Mutating a minibinder against a DUF3168 protein

The target was a DUF3168 domain-containing protein from Lactobacillales.

Target sequence: MIDLISELTTAFRTVVPESFYLKNNKETVIYPYLTFSYTGEPLAKNIKGFYLDVDIFDDNGKDNERIEQAMSQLVDFVDNDDNRIMTDELFIRFDYIKPNPIPTNSDTLQRRYAQIYVRADWRNK

Starting binder sequence: SKYDFLSEPDLAMFLFVADIDLSKFPRNPASAENFMSHMSNSAASRFVSLLRKLAKDAEPKDAKLFRRLLPLFQEIKRRRDARQ

Predicted complex (target, then binder):
Amino acid sequence: MIDLISELTTAFRTVVPESFYLKNNKETVIYPYLTFSYTGEPLAKNIKGFYLDVDIFDDNGKDNERIEQAMSQLVDFVDNDDNRIMTDELFIRFDYIKPNPIPTNSDTLQRRYAQIYVRADWRNK
Amino acid sequence: SKYDFLSEPDLAMFLFVADIDLSKFPRNPASAENFMSHMSNSAASRFVSLLRKLAKDAEPKDAKLFRRLLPLFQEIKRRRDARQ
């Protein structure tokens, strides 16, 4: 799992430079930023599917253009079949993305959510 | 099976890339460059080796595609290796 998290973090950082597993622990927060977690359990021996809960946060007041651009870039990344990751030990592909059609803003932050389905194949067997 | 000439590791890589059918293989230089950029050095080498085996031993219809793709990825790999 550490290898999966590391590869996903690297991949997401090509879309939103401030990308983190679970939460942004930096003392100085840079916007926009992305967090992700996964749900579900591995069910098969060599290939496992995961739902990722992905949030993008921004602090741009009433102007939502920057956070919408960040989400659009994430959608484009996931929808591009060229973005398959292959290392010696781990293959990852992004199968689809479901953005939330209704934004989930908080009192002080702009927030957008998407669910991403990934399949991972551990090749160290 | 249609791909019995592939070793188990080669078949796993092939199926991961092919998914549903061969349409998932990149067909142009920009797409191929992006695709290979997500591979480790050793995975990139194994992918070129896989394409070579496919170009040689796949059924004639499919082998034609791989013979077209092979030089594309060989050139990308050559340029990548020169930058190290």

All structures and binding outcomes here were computed, not measured.

The first variant of the binder was Phe16Trp/Arg46Lys. Phe16, in helix 1, lay against target Arg84, Met86, Phe91, Ile92 and Arg93, while Arg46, in helix 4, had no stable partner. The prediction suggested a less potent binder than the starting design. No reliable pose emerged, though the larger indole may have fitted the phenyl site poorly.

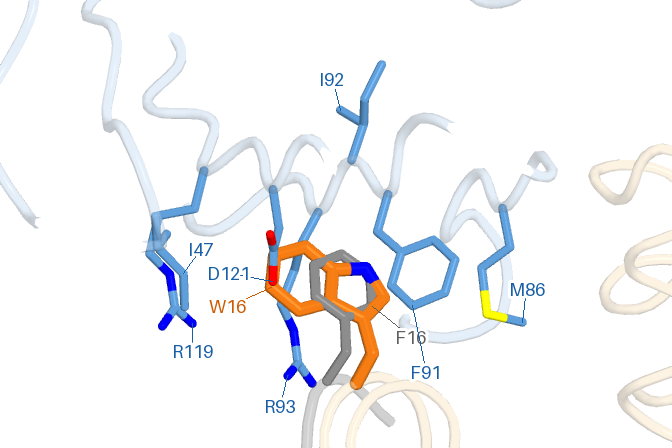
Phe16Trp near target Met86, Phe91 and Arg93, with the old side chain gray, the new one orange and target residues blue. The close-ups each come from a single predicted structure, whose polar contacts are dashed; the description keeps to bonds found in a majority of the models.

Next came Phe16Glu/Asp19His/Asn34His. Besides the Phe16 ring, it replaced Asp19, salt-bridged to target Arg93 and Arg119, and Asn34, hydrogen-bonded to target Asn83. On a quick computational pass, it seemed to hurt binding. The binder could not be placed with confidence; lost packing and lost charge pairing were both plausible causes.

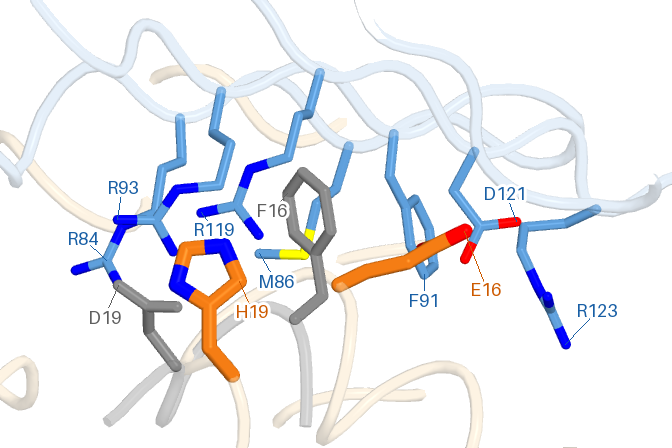
Phe16Glu/Asp19His laid onto the earlier pose, near target Met86, Arg93 and Arg119.

Phe35Arg/Arg46Lys changed the helix 3 ring resting on target Asp82, Arg84 and Met86, along with the unengaged Arg46. Incorporating the pair was predicted to reduce affinity. The pose was uncertain, but a cation probably suited neither the methionine nor the arginine there.

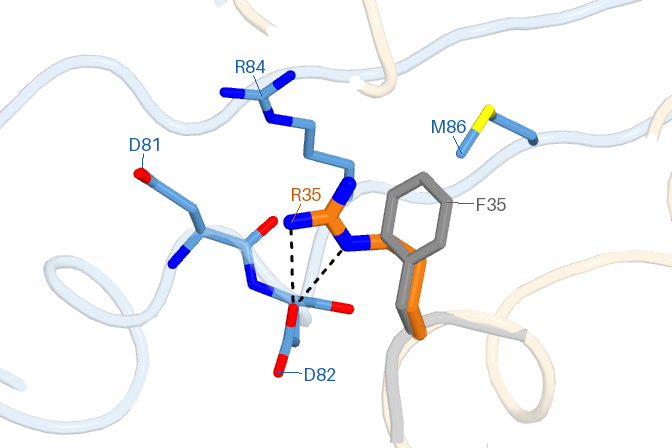
Phe35Arg near target Asp82, Arg84 and Met86.

Ser31Tyr/Ser40Tyr/Ser42Tyr replaced serines that hydrogen-bonded to target carboxylates, the first to Asp82 and the others to Asp88. For this binder, the tyrosines hindered predicted binding. No convincing complex formed, perhaps because the rings needed more room than these sites offered.

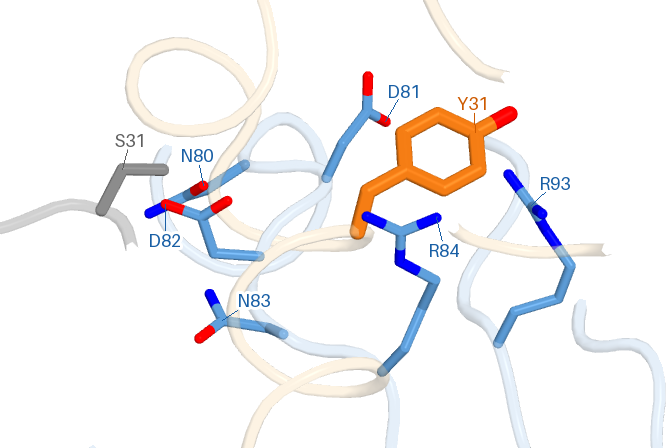
Ser31Tyr laid onto the earlier pose, near target Asp81, Asp82 and Asn83.

In Val17Trp/Asp19Glu/Ser40Lys, the original residues touched target Met86, Arg93 and Asp88, respectively, among other partners. The computed effect on binding was detrimental, so the starting design stayed. Crowding by tryptophan was one possibility, with no dependable pose to check it against.

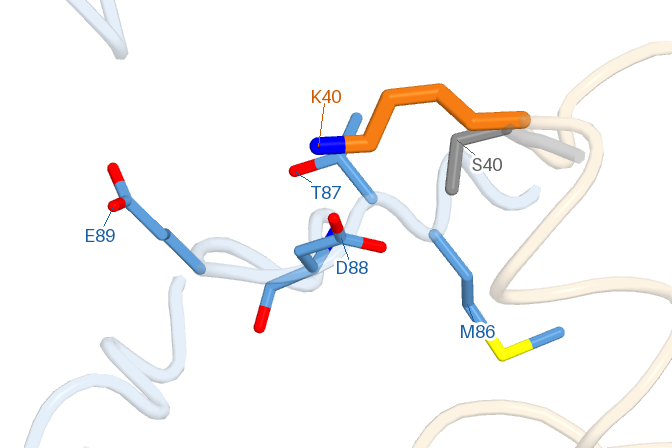
Ser40Lys laid onto the earlier pose, near target Thr87 and Asp88.

Ala12Arg/Ile20Val/Lys24Arg followed. Ala12 grazed target Phe91 and Arg123, loop residue Ile20 had no lasting contact, and Lys24 in helix 2 paired with target Asp81. The modelled binder came out more potent and became the best design so far. Arg24 kept the salt bridge, and Arg12 reached target Asp121 and the Trp122 backbone, although both arginines sat near like charges. Binder Pro9 gained a backbone hydrogen bond to target Arg123, while binder His38 lost its packing on target Ile85. The added polar contacts may have outweighed these costs.

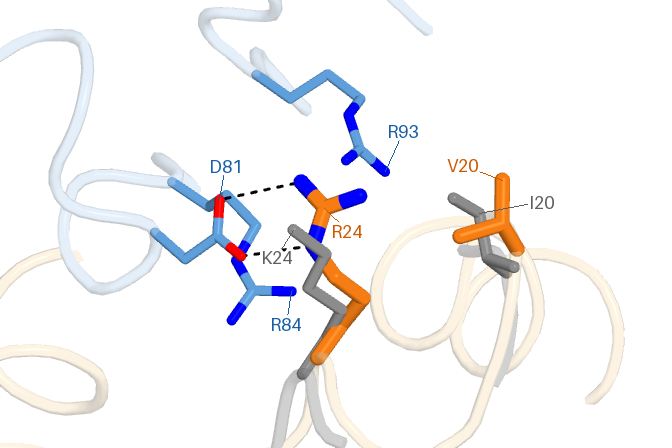
Lys24Arg/Ile20Val near target Asp81, Arg84 and Arg93.

On that background, Pro9Ala/Met13Trp/Asp19Trp altered helix 1, where Pro9 bonded to target Arg123, Met13 covered target Met86 and Phe91, and Asp19 paired with target Arg93 and Arg119. In the calculation, it seemed to hurt binding badly. The pose was unresolved; added bulk and the missing carboxylate were likely suspects.

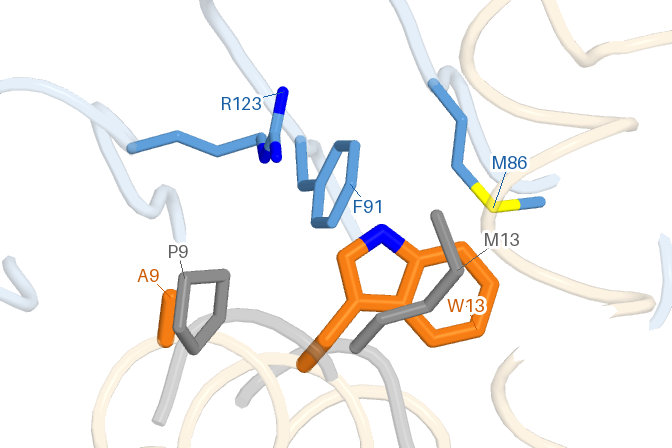
Met13Trp/Pro9Ala near target Met86, Phe91 and Arg123.

Met13Trp/Met39Glu exchanged methionines that both leaned on target Met86. These mutations were expected to reduce affinity sharply. No trustworthy pose was found, but a rigid ring and a charge were probably poor substitutes for flexible, nonpolar chains.

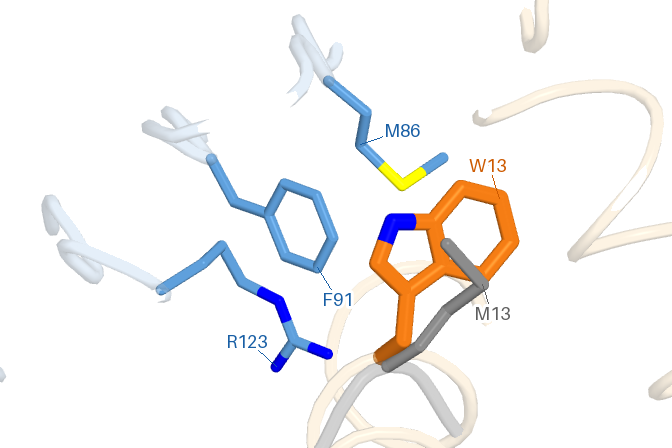
Met13Trp laid onto the earlier pose, near target Met86 and Phe91.

Pro9Trp/Phe16Val/Asp19Glu changed the proline beside target Arg123, the ring spanning target Met86 and Phe91, and the acid facing target Arg93. The combination greatly hindered modelled binding. Placement was again uncertain, and valine may have been too short to fill the ring's space.

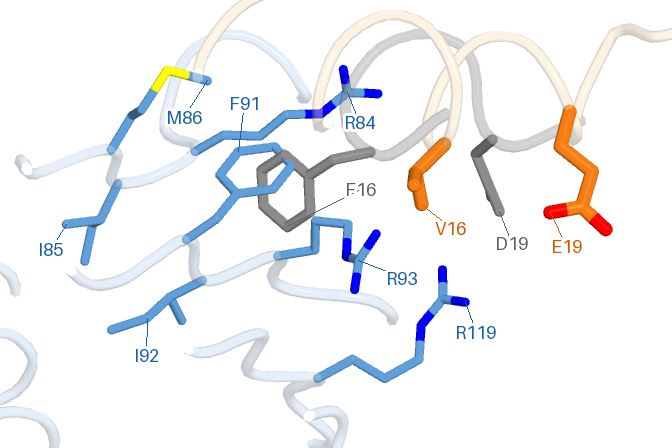
Phe16Val/Asp19Glu near target Met86, Phe91, Arg93 and Arg119.

Asn34Arg/His38Phe replaced helix 3 residues that each hydrogen-bonded to target Asn83. The predicted effect on binding was favorable, and both mutations were carried forward. Arg34 retained the contacts with target Asp82 and Asn83. Phe38 gave up the side-chain hydrogen bond but nestled against target Phe77, Asn83 and Ile85, so extra nonpolar burial may have contributed.

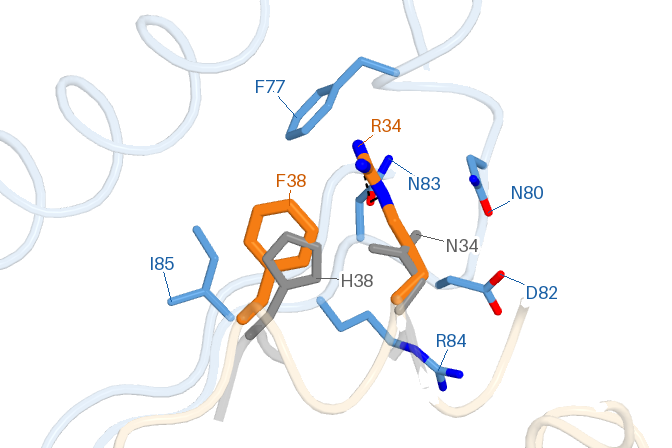
His38Phe/Asn34Arg near target Phe77, Asp82, Asn83 and Ile85.

Arg34His/Phe35His changed that new arginine, beside target Asp82 and Asn83, and the neighboring ring on target Asp82, Arg84 and Met86. The binder was predicted to be far less potent than the best design so far. His34 still bonded to target Asn83, but His35 only brushed target Asp82 and Met86. The smaller, polar ring apparently could not reproduce phenylalanine's packing.

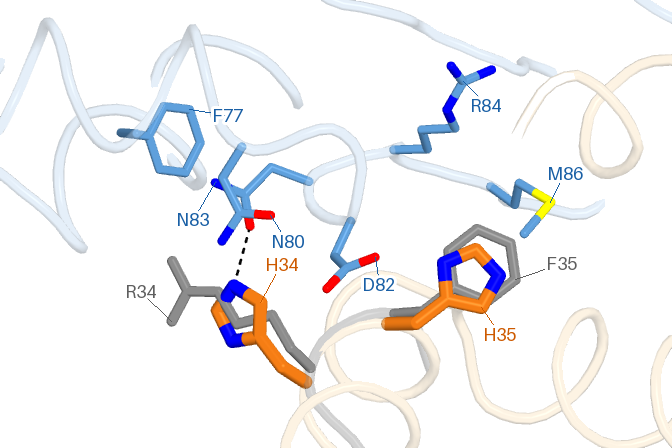
Arg34His/Phe35His near target Asp82, Asn83, Arg84 and Met86.

Val17Glu/Phe38Ser/Met39Glu came next. Val17 and Met39 touched target Met86, and Phe38 covered target Phe77 and Ile85. A quick look at the prediction showed binding badly hurt. No firm pose remained, plausibly because acids now flanked a hydrophobic target side chain.

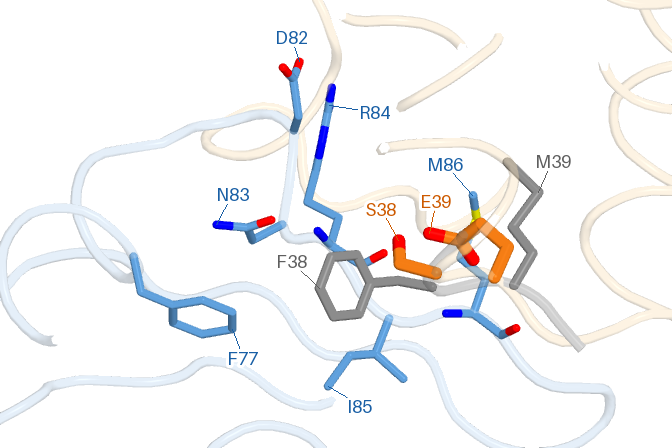
Phe38Ser/Met39Glu laid onto the earlier pose, near target Phe77, Ile85 and Met86.

Arg24Ser/Phe35Leu replaced the arginine paired with target Asp81 and the ring over target Asp82, Arg84 and Met86. Incorporating both was computed to reduce affinity greatly. The complex was poorly defined, and loss of the salt bridge could not be separated from loss of the aromatic face.

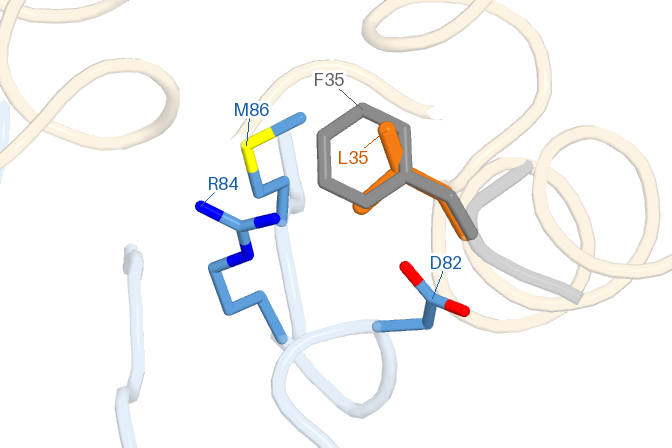
Phe35Leu near target Asp82, Arg84 and Met86.

Arg34Leu/Phe38His revisited the arginine on target Asp82 and Asn83 and the ring on target Phe77 and Ile85. For this binder, the pair helped predicted binding and was kept. Leu34 rested on target Asp82, and the restored His38 hydrogen-bonded to target Asn83 while still touching target Ile85. Histidine may have supplied polar and packing contacts together, leaving a hydrogen bond from position 34 dispensable.

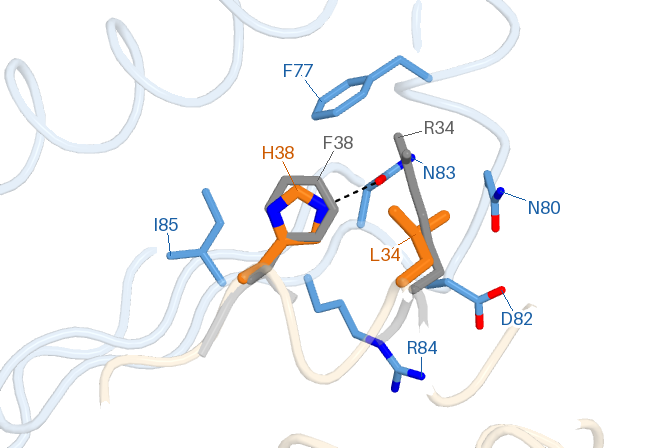
Phe38His/Arg34Leu near target Phe77, Asp82, Asn83 and Ile85.

In Pro9Asp/Arg12Ala/Pro26Asn, Pro9 had bonded through its backbone to target Arg123, Arg12 had paired with target Asp121 while lying against Arg123, and Pro26 had skimmed target Asp82 and Arg84. The prediction pointed to a more potent binder, which became the best design so far. Asp9 formed a salt bridge with target Arg123, Ala12 made only glancing contact, and Asn26 had no steady partner. Binder Asp19 also gained target Arg84, and binder Val20 met target Asp81, as nearby backbone hydrogen bonds rearranged. Trading repulsion for attraction at target Arg123 was a plausible explanation.

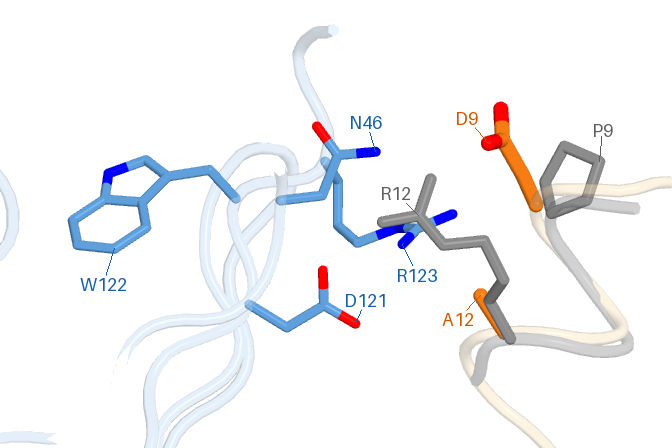
Arg12Ala/Pro9Asp near target Asp121, Trp122 and Arg123.

Val17Met/Asp19Ser/Phe35Tyr altered the valine and phenylalanine on target Met86 and the acid bridging target Arg84 and Arg93. In the model, it seemed to hurt binding severely. The binder shifted: Met17 lost steady contact, Ser19 met target Asn24, Tyr33 and Phe57, and Tyr35 lay on target Val29. The move suggested that the original site no longer suited this surface.

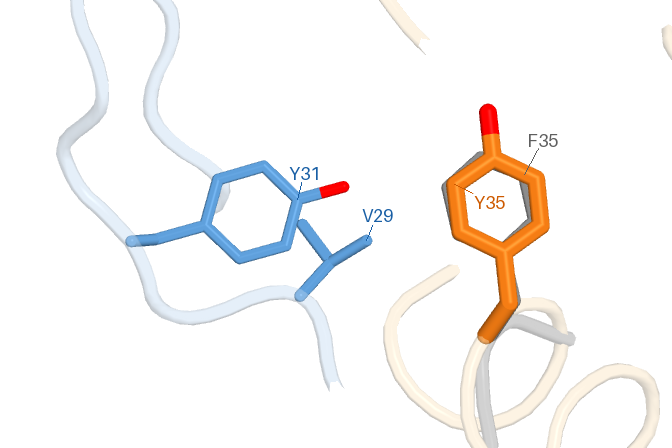
Phe35Tyr near target Val29 and Tyr31, with the old binder laid onto the new pose.

Asp19Trp/Phe35Arg/His38Asp replaced partners of target Arg93, Met86 and Asn83, respectively. The set was expected to reduce affinity steeply. No credible pose resulted, and the lost salt bridges or the new charges at packing positions could have been responsible.

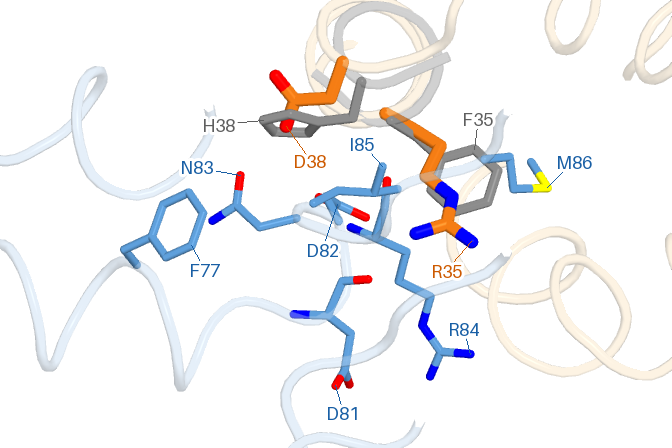
His38Asp/Phe35Arg laid onto the earlier pose, near target Asp82, Asn83, Ile85 and Met86.

Phe16Glu/Leu34Gln changed the ring seated among target Arg84, Met86, Phe91, Ile92 and Arg93, and the leucine on target Asp82. It strongly hindered computed binding. Glu16 gained a salt bridge to target Arg93 and Gln34 a hydrogen bond to target Asn83, but binder Met13 came away from target Met86 and Phe91. The new polar contacts apparently did not repay the lost hydrophobic packing.

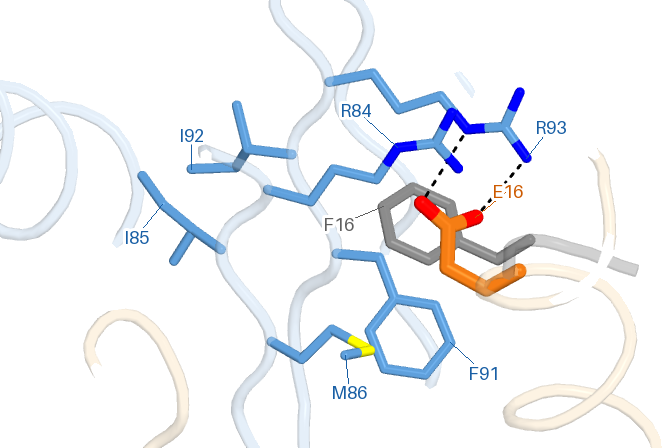
Phe16Glu near target Arg84, Met86, Phe91 and Arg93.

In Val20Gly/Ser42Lys/Arg46Tyr, Val20 had touched target Asp81, while Ser42 hydrogen-bonded to target Asp88 and Arg46 by now formed a salt bridge with it. The predicted effect on binding was strongly detrimental. Lys42 merely lay against target Asp88, and Gly20 and Tyr46 had no stable partners. Despite new backbone hydrogen bonds elsewhere, binder Met13 and His38 lost packing on target Met86 and Ile85, respectively. Weakening the edges may have loosened the center.

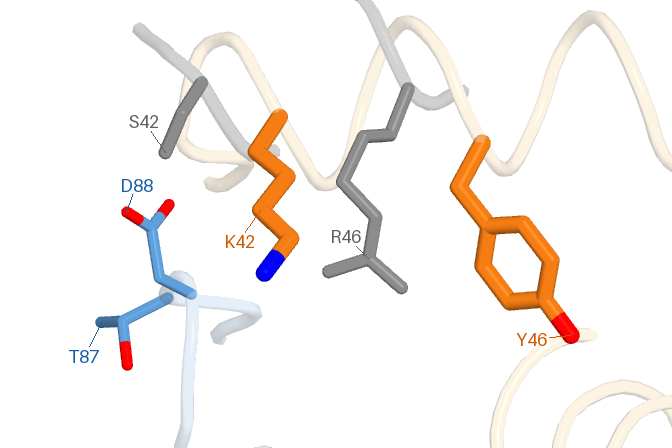
Ser42Lys/Arg46Tyr near target Thr87 and Asp88.

The best design overall carried Pro9Asp/Ile20Val/Lys24Arg/Pro26Asn/Asn34Leu. It was predicted to bind far better than the start, with a confidently modelled interface.

Final binder sequence: SKYDFLSEDDLAMFLFVADVDLSRFNRNPASAELFMSHMSNSAASRFVSLLRKLAKDAEPKDAKLFRRLLPLFQEIKRRRDARQ

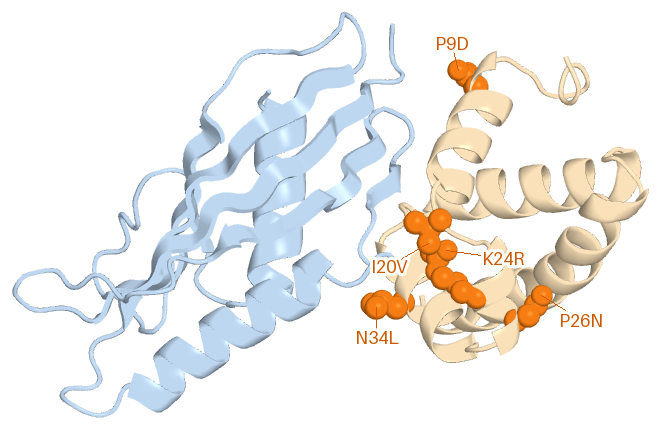
The final complex, with the target pale blue, the binder pale orange and side chains that differ from the start as orange spheres.

The predictions favored a nonpolar cluster around target Met86 and Phe91, built from binder Phe16 and Phe35 with Met13, Val17, Met39 and Ala43. Binder His38 and Ser40 held the backbone of target Met86 through their own backbones. Position 38 accepted histidine or phenylalanine, with histidine alongside Leu34 the preferred pairing.

Around that center, they favored complementary charges: acids at binder positions 9 and 19 for target Arg123, Arg84 and Arg93, and arginines at 24 and 46 for target Asp81 or Asp82 and for Asp88. Small serines at binder 31 and 42 hydrogen-bonded to the same acidic patches. The predictions disfavored variants that put charge or extra bulk into the cluster, replaced either of its phenylalanines or Asp19, or enlarged the interface serines. Because every variant combined mutations, these preferences remained inferences about individual positions.